Interviewer: An arginine sits on a strand of the target, a pyridoxamine 5'-phosphate oxidase-related FMN-binding protein from the Terrabacteria group, near aromatic and acidic residues on its helices. What does a nanobody need to fit there?

The target sequence is: MDLEEAVAVVRQQHRAVLSTLRADGTPQMSPVLATTDDAGHVTVSTSEKSAKVRNLRRDPRAWLCVLPDEFFGRWVQVEGDVEIVELPDAMPLLEEYFRSISGEHDDWEQYRAAMRDEGRVLLRVTPTRAVSAPTG

The starting nanobody is: QVQLQESGGGLVQAGGSLRLSCAASGNTSHLPGIGWYRQAPGKEREFVAAITRRGGTNYADSVKGRFTISRDNAKNTVYLQMNSLKPEDTAVYYCASADFEYWGQGTQVTVSS

This is the structural model for those sequences.
């Protein structure tokens, strides 16, 4: 699958499973919401204190399986290298992430307060490989 | 710092009603929505209903017409009104944010025949 095509799917299908590597090389998987930015990155918002962030600080490789609404629908796996963008630099990226998934926020100052309170980071994945469900 | 707490579960006769509550604490302004999920013994957790920030609702086919999800912003609480309950609705009910980052501990609903 073409990387550009995979990125387009993530823009429309946000539910995903993110896989990162534990210190012993075994996978840790968690559900996330993913979207894309205009530069072709896959983006995920999460807490800086999460296990996925601890794993990515050690080994920046990630795999996302982006899930369809229907069981037999099209799924896409994207893999790549992750940049962890922290506050304050993350704030405009976190706002765009929210806007892409949920639309315009009614009170951006309250949103920004939540980002600081939760210690949110923006995971920015540069795709290197993509795979999709077998098709005819 | 967001925490979700379910309440309102219990034992009810078939055909009866219950209202579940999902109270949220902390700053929830970044959450895309709240959903209800349920898990019966020996089965996978399944989607029940969800409400988005903008008030859009979605229901599993098995509960459509019987369950209603709603939100009281002043109380920071999402409700699941469950009517015409069936034994098949017996499960632990969980509320969760739509990004799956916050989950409650669950509340038991038991529907006897």
């Amino acid at each position: 699958m073409d990387l550009e095509e995979a990125v387009a799917v993530v823009r429309q299908q946000h539910r995903a499973v993110l896989s990162t590597l534990r210190a012993d090389g075994t996978p840790q998987m968690s559900p996330v919401l993913a979207t894309t930015d205009d530069a072709g990155h896959v983006t995920v918002s999460t807490s800086e204190k999460s296990a996925k962030v601890r794993n990515l600080r050690r080994d920046p490789r990630a795999w996302l399986c982006v899930l369809p609404d229907e069981f037999f629908g099209r799924w896409v796996q994207v893999e790549g290298d992750v940049e962890i963008v922290e506050l304050p630099d993350a704030m405009p990226l976190l706002e765009e992430y929210f806007r892409s998934i949920s639309g315009e926020h009614d009170d951006w100052e309250q949103y920004r307060a939540a980002m600081r309170d939760e210690g949110r980071v923006l995971l920015r994945v540069t795709p290197t490989r993509a795979v999709s469900a077998p098709t005819g | 710092q967001v925490q979700l707490q379910e309440s309102g579960g219990g034992l009810v006769q078939a055909g009866g009603s219950l209202r579940l509550s999902c109270a949220a604490s902390g700053n929830t302004s970044h959450l895309p929505g709240i959903g209800w999920y349920r898990q019966a013994p020996g089965k996978e957790r399944e989607f029940v209903a969800a409400i988005t920030r903008r008030g859009g609702t979605n229901y599993a086919d098995s509960v459509k017409g019987r369950f209603t999800i709603s939100r009281d912003n002043a109380k920071n609480t999402v409700y699941l009104q469950m009517n015409s309950l069936k034994p098949e609705d017996t499960a632990v009910y969980y509320c969760a944010s739509a990004d799956f980052e916050y989950w409650g501990q669950g509340t038991q609903v038991t529907v006897s025949s």

Designer: Every structure and binding effect here is predicted, and none is measured. Residues are numbered sequentially along each chain, with no antibody scheme. Each mutant is compared with the reference, the best design up to that point.

Interviewer: What does H30F do in the nanobody's CDR1?

Designer: H30 has no contacts to describe, because the starting design has no reliable docked position. With the replacement, predicted affinity is higher, and this mutant becomes the reference. F30 lies against the target's Y111, A114, M115, E118 and R120. A nonpolar ring probably suits the tyrosine, alanine and methionine better than polar histidine does.

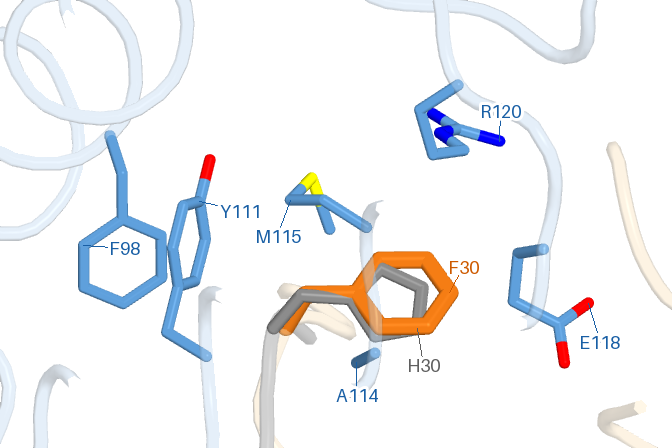
H30F beside target F98, Y111, A114, M115, E118 and R120, with the old side chain gray, the new one orange and target residues blue. The close-ups each come from a single predicted structure, whose polar contacts are dashed; the description keeps to bonds found in a majority of the models.

Interviewer: And F30Y at the same position?

Designer: It adds a hydroxyl to the ring touching those five target residues. The mutant is expected to be a weaker binder, so F30 stays. No dependable pose emerges, but the hydroxyl may be costly to bury there.

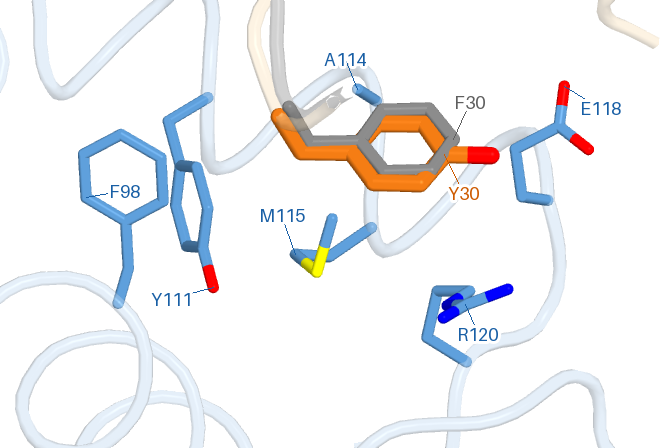
F30Y with target F98, Y111, A114, M115, E118 and R120.

Interviewer: What about S29N+E101Y?

Designer: S29, in CDR1, touches the target's Q110 and hydrogen-bonds through its backbone to H105. E101, in CDR3, touches and hydrogen-bonds to target T46 and forms salt bridges with K52 and R120. Predicted affinity is far lower, and the placement becomes uncertain. Losing a negative charge beside two positive ones is a plausible cause, though the serine replacement could contribute.

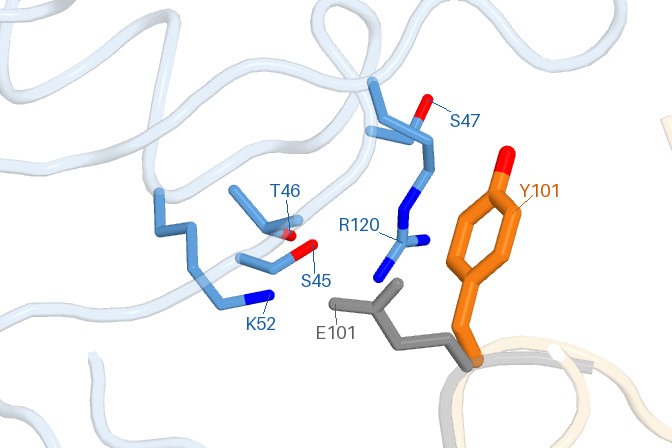
E101Y laid onto the earlier pose, near target T46, K52 and R120.

Interviewer: How does S29Y+Y102W fare?

Designer: S29 has those same contacts, while the nanobody's Y102, in CDR3, hydrogen-bonds to target E118 and R120. A much weaker binder is expected, with no settled pose. Tyrosine may be too bulky at 29, and tryptophan lacks Y102's hydroxyl, but their effects cannot be separated.

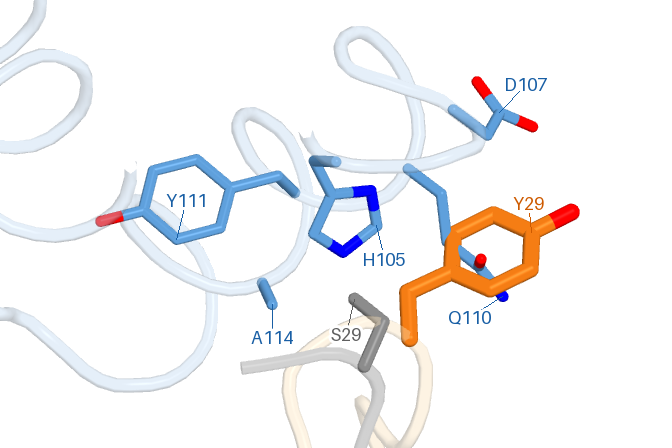
S29Y laid onto the earlier pose, near target H105, Q110 and Y111.

Interviewer: What happens with P32L+T57I+N58D?

Designer: P32, in CDR1, touches only the target's L33. T57 and N58, in CDR2, make no lasting contact. Predicted affinity is far higher, and all three replacements enter the reference. L32 keeps target L33 and also reaches Y97, F98 and I101, while I57 and D58 stay out of contact. Elsewhere, the nanobody's S29 gains a hydrogen bond to the backbone of target Q110, and its R54 meets target S102. Leucine filling a hydrophobic patch is an attractive explanation, although this mutant does not isolate it.

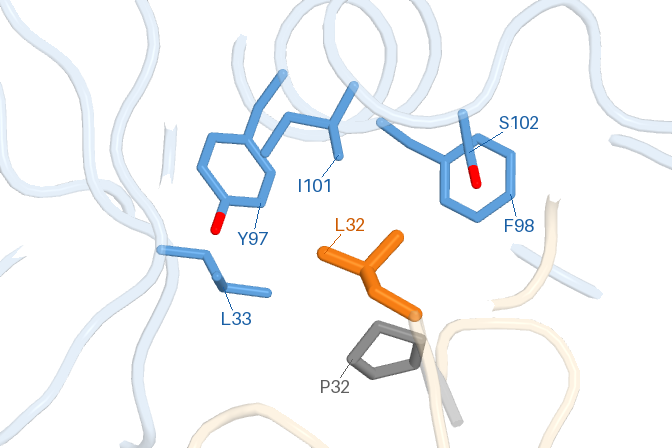
P32L with target L33, Y97, F98, I101 and S102.

Interviewer: What comes of S29F+I57T?

Designer: In this reference, S29 touches target Q110 and hydrogen-bonds to H105 and to the backbones of Q110 and Y111. I57 has no persistent partner. The mutant is expected to bind much more weakly. Neither F29 nor T57 holds a contact, and the nanobody's N27 loses its bond to the target's Q110 backbone, though Y102 gains one to R120. The large ring may disturb CDR1, but the reversal at 57 is not ruled out.

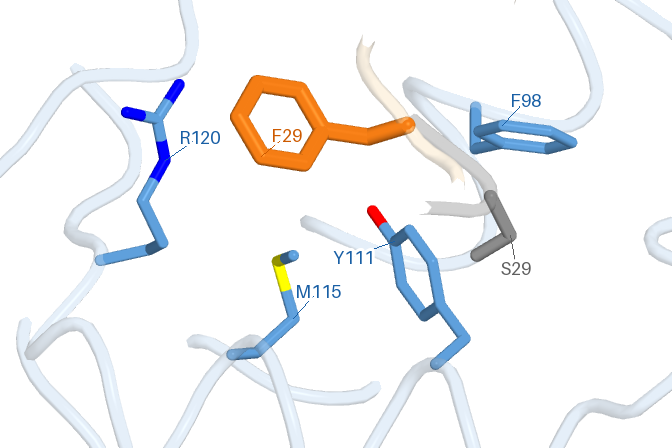
S29F with the old binder laid onto the new pose, alongside target F98, Y111, M115 and R120.

Interviewer: Take N27I+R54N+Y102T.

Designer: N27, in CDR1, hydrogen-bonds to the target's Q110 backbone and rests on A114. R54, in CDR2, bonds to the backbones of target I101 and S102 and touches the latter. Y102 touches and bonds to target E118. Here predicted affinity is much lower, and no binding position can be trusted. Three hydrogen-bonding side chains are shortened or made nonpolar together, so any of them could be responsible.

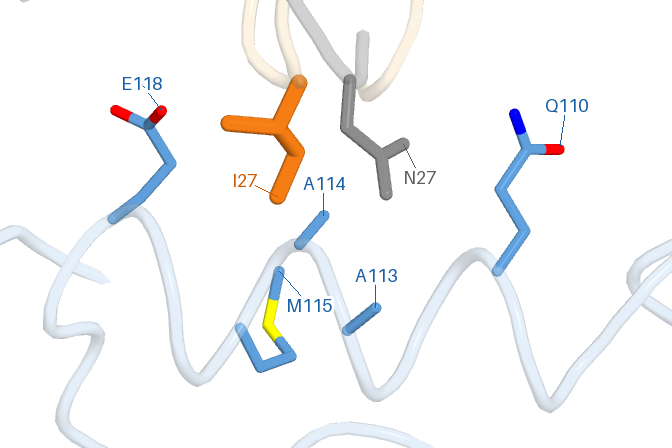
N27I laid onto the earlier pose, near target Q110, A114 and E118.

Interviewer: And S29R+F30L+D99S?

Designer: S29 holds its hydrogen bonds, F30 sits against the target's Y111, A114, M115, E118 and R120, and D99, in CDR3, forms a salt bridge with R120. This is expected to be a far weaker binder, without a well-defined pose. It enlarges the serine, removes the ring and drops a charge all at once, leaving the cause unresolved.

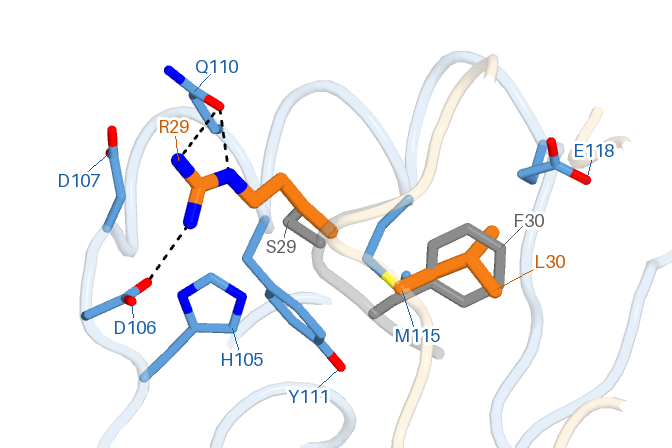
S29R+F30L with target residues including H105, Q110, Y111, M115 and E118.

Interviewer: What does L32V+D99N change?

Designer: L32 touches target L33, Y97, F98 and I101, and D99 pairs with R120. Predicted affinity is lower, so the reference stands. The nanobody's V32 keeps three partners but misses Y97, and N99 only grazes target P31, L33 and R120. The nanobody's E101 also loses its packing against target T46 and its salt bridge with K52. Shorter reach and lost charge could both matter.

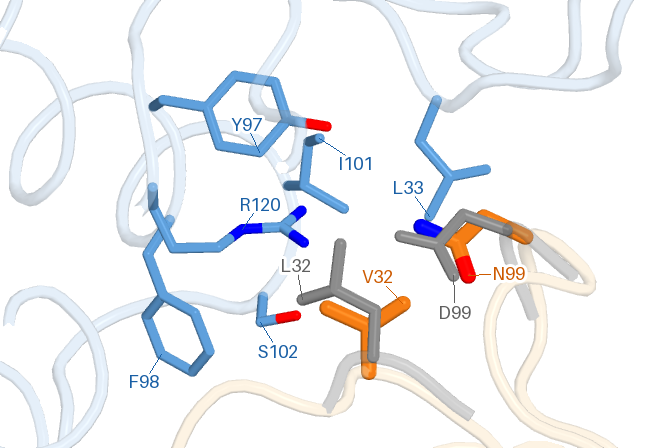
L32V+D99N with target L33, Y97, F98, I101 and R120.

Interviewer: What about N27V alone?

Designer: N27 bonds to the target's Q110 backbone and touches A114. With this single replacement, predicted affinity is far lower and the pose is unreliable. Valine's side chain cannot hydrogen-bond, and its branching may also alter the loop. This suggests that the earlier isoleucine at 27 could be harmful by itself.

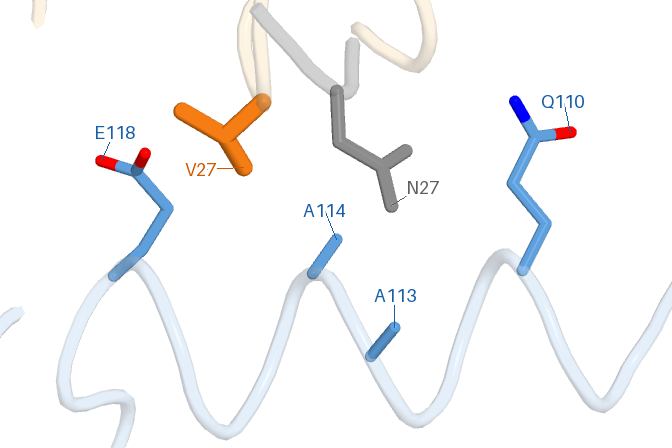
N27V laid onto the earlier pose, near target Q110, A113, A114 and E118.

Interviewer: How does T52S+F100Q turn out?

Designer: The nanobody's T52, in CDR2, has no stable contact, and F100, in CDR3, rests on target P31. The mutant is expected to be a stronger binder, and both replacements join the reference. S52 remains out of contact and Q100 still touches P31, so the contacts do not explain the gain. They do suggest that position 100 can manage without an aromatic ring.

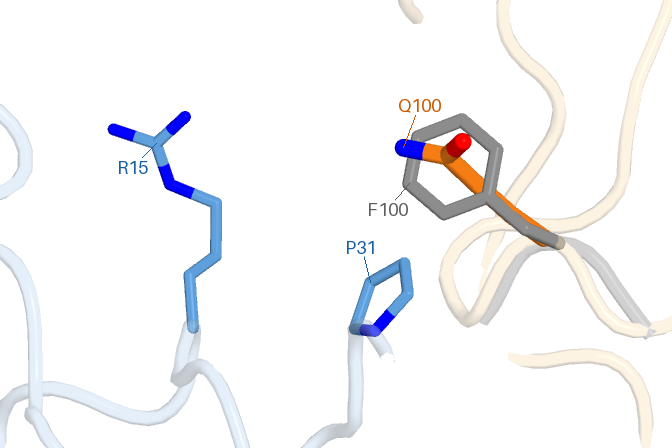
F100Q with target R15 and P31.

Interviewer: What is the effect of R53W?

Designer: R53, in CDR2, lies against the target's F98. A weaker binder is expected, and arginine stays. W53 leaves F98 and just brushes target S102, while the neighboring R54 gains contact with target I101. A long, flexible arginine may reach the phenylalanine where a rigid tryptophan cannot.

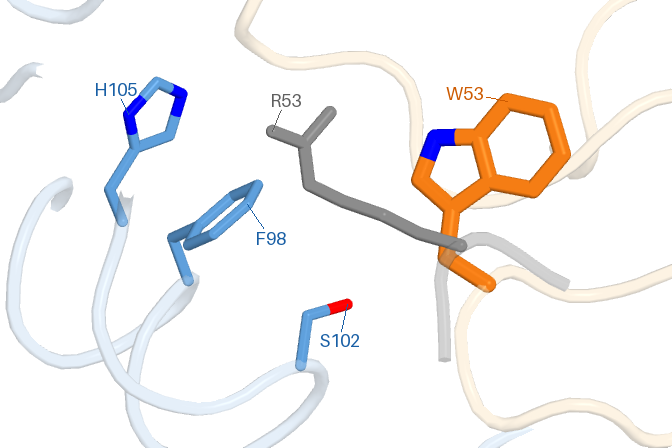
R53W with target F98, S102 and H105.

Interviewer: And N27Y+F30W?

Designer: N27 still meets target Q110 and A114, and F30 keeps its five partners, from Y111 to R120. Predicted affinity is much lower, with no convincing placement. Both side chains grow, so crowding against that helix is possible, but neither can be singled out.

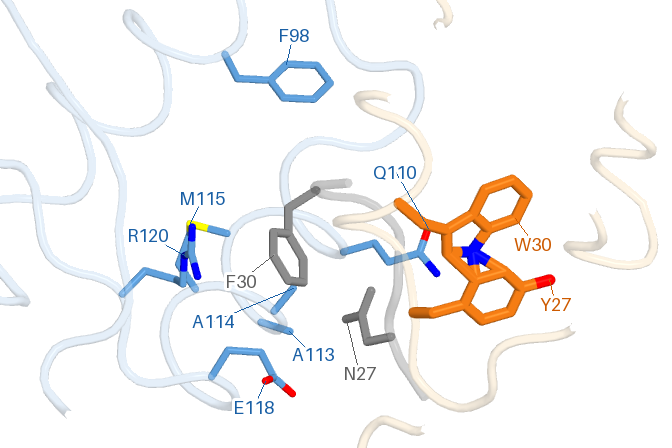
N27Y+F30W laid onto the earlier pose, near target Q110, A114, M115, E118 and R120.

Interviewer: What about N27S+F30Y?

Designer: The same two residues are replaced, starting from the same contacts. The result is expected to be a far weaker binder. S27 touches target A114 and E118 but lacks the bond to Q110, while Y30 keeps all of the phenylalanine's partners. The nanobody's framework residue V2 loses its hold on target E118, and D99 loses its salt bridge with R120. New contacts from R54 to target I101 and from D99 to target V32 do not compensate. Tyrosine can apparently occupy the site, but perhaps at the expense of the polar contacts around it, and the short serine may add to the loss.

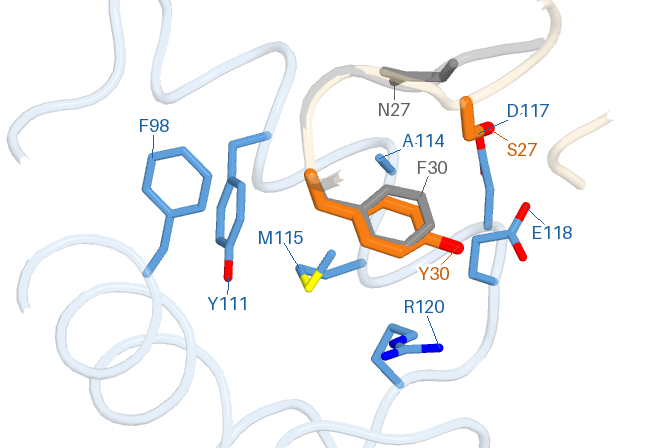
N27S+F30Y with target residues including Y111, A114, M115, E118 and R120.

Interviewer: What does S29Q do?

Designer: In the current reference, S29 touches target Q110 and bonds through its backbone to H105. Predicted affinity is lower, so serine stays. Q29 keeps those contacts, adds packing against H105 and hydrogen-bonds to Q110, and R53 picks up target S102. However, N27 trades its bond to the Q110 backbone for contact and a bond with target E118. F30 loses target A114, and V2 no longer packs against E118. The longer side chain seems to gain local contacts by shifting its neighbors.

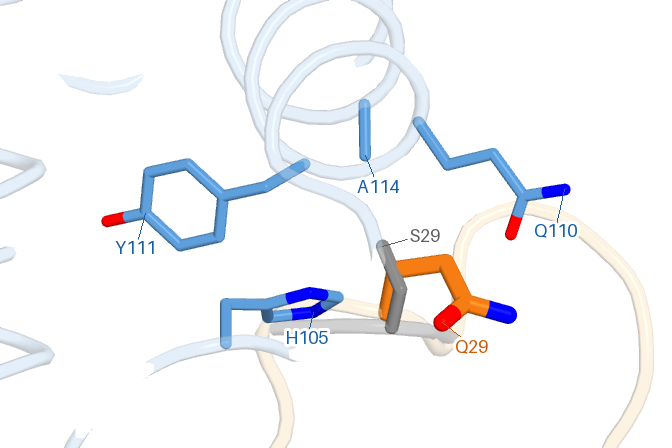
S29Q with target H105, Q110, Y111 and A114.

Interviewer: Which design comes out best overall?

Designer: It is H30F+P32L+T52S+T57I+N58D+F100Q. Its predicted affinity is far higher than that of the start, and its interface is modelled with confidence.

Its sequence is: QVQLQESGGGLVQAGGSLRLSCAASGNTSFLLGIGWYRQAPGKEREFVAAISRRGGIDYADSVKGRFTISRDNAKNTVYLQMNSLKPEDTAVYYCASADQEYWGQGTQVTVSS

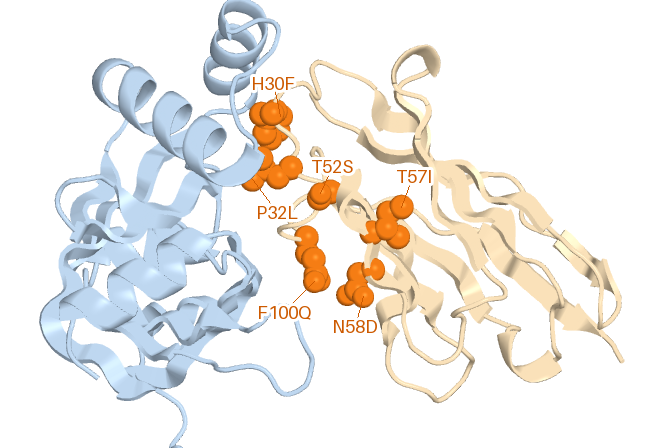
The final complex, with the target pale blue, the nanobody pale orange and side chains that differ from the start as orange spheres.

Interviewer: So what does this target want from a binder?

Designer: The predictions favor two hydrophobic anchors in CDR1: phenylalanine at 30, against target Y111, A114 and M115, and leucine at 32, against target L33, Y97, F98 and I101. Beside them, they favor asparagine at 27, bonded to the target's Q110 backbone, and a small serine at 29, next to H105.

In CDR3, they favor acidic D99 and E101 facing the target's R120, with E101 also reaching K52 and T46. The nanobody's Y102 and the backbone of V2 hydrogen-bond to target E118, and Q100 rests on target P31. In CDR2, R53 and R54 meet target F98 and S102.

They disfavor valine at 27, glutamine at 29, tyrosine at 30 and tryptophan at 53, each seen as a single replacement. Bulkier residues at 29, a shorter one at 32 and removal of either acid also look worth avoiding, though that evidence comes only from combined replacements.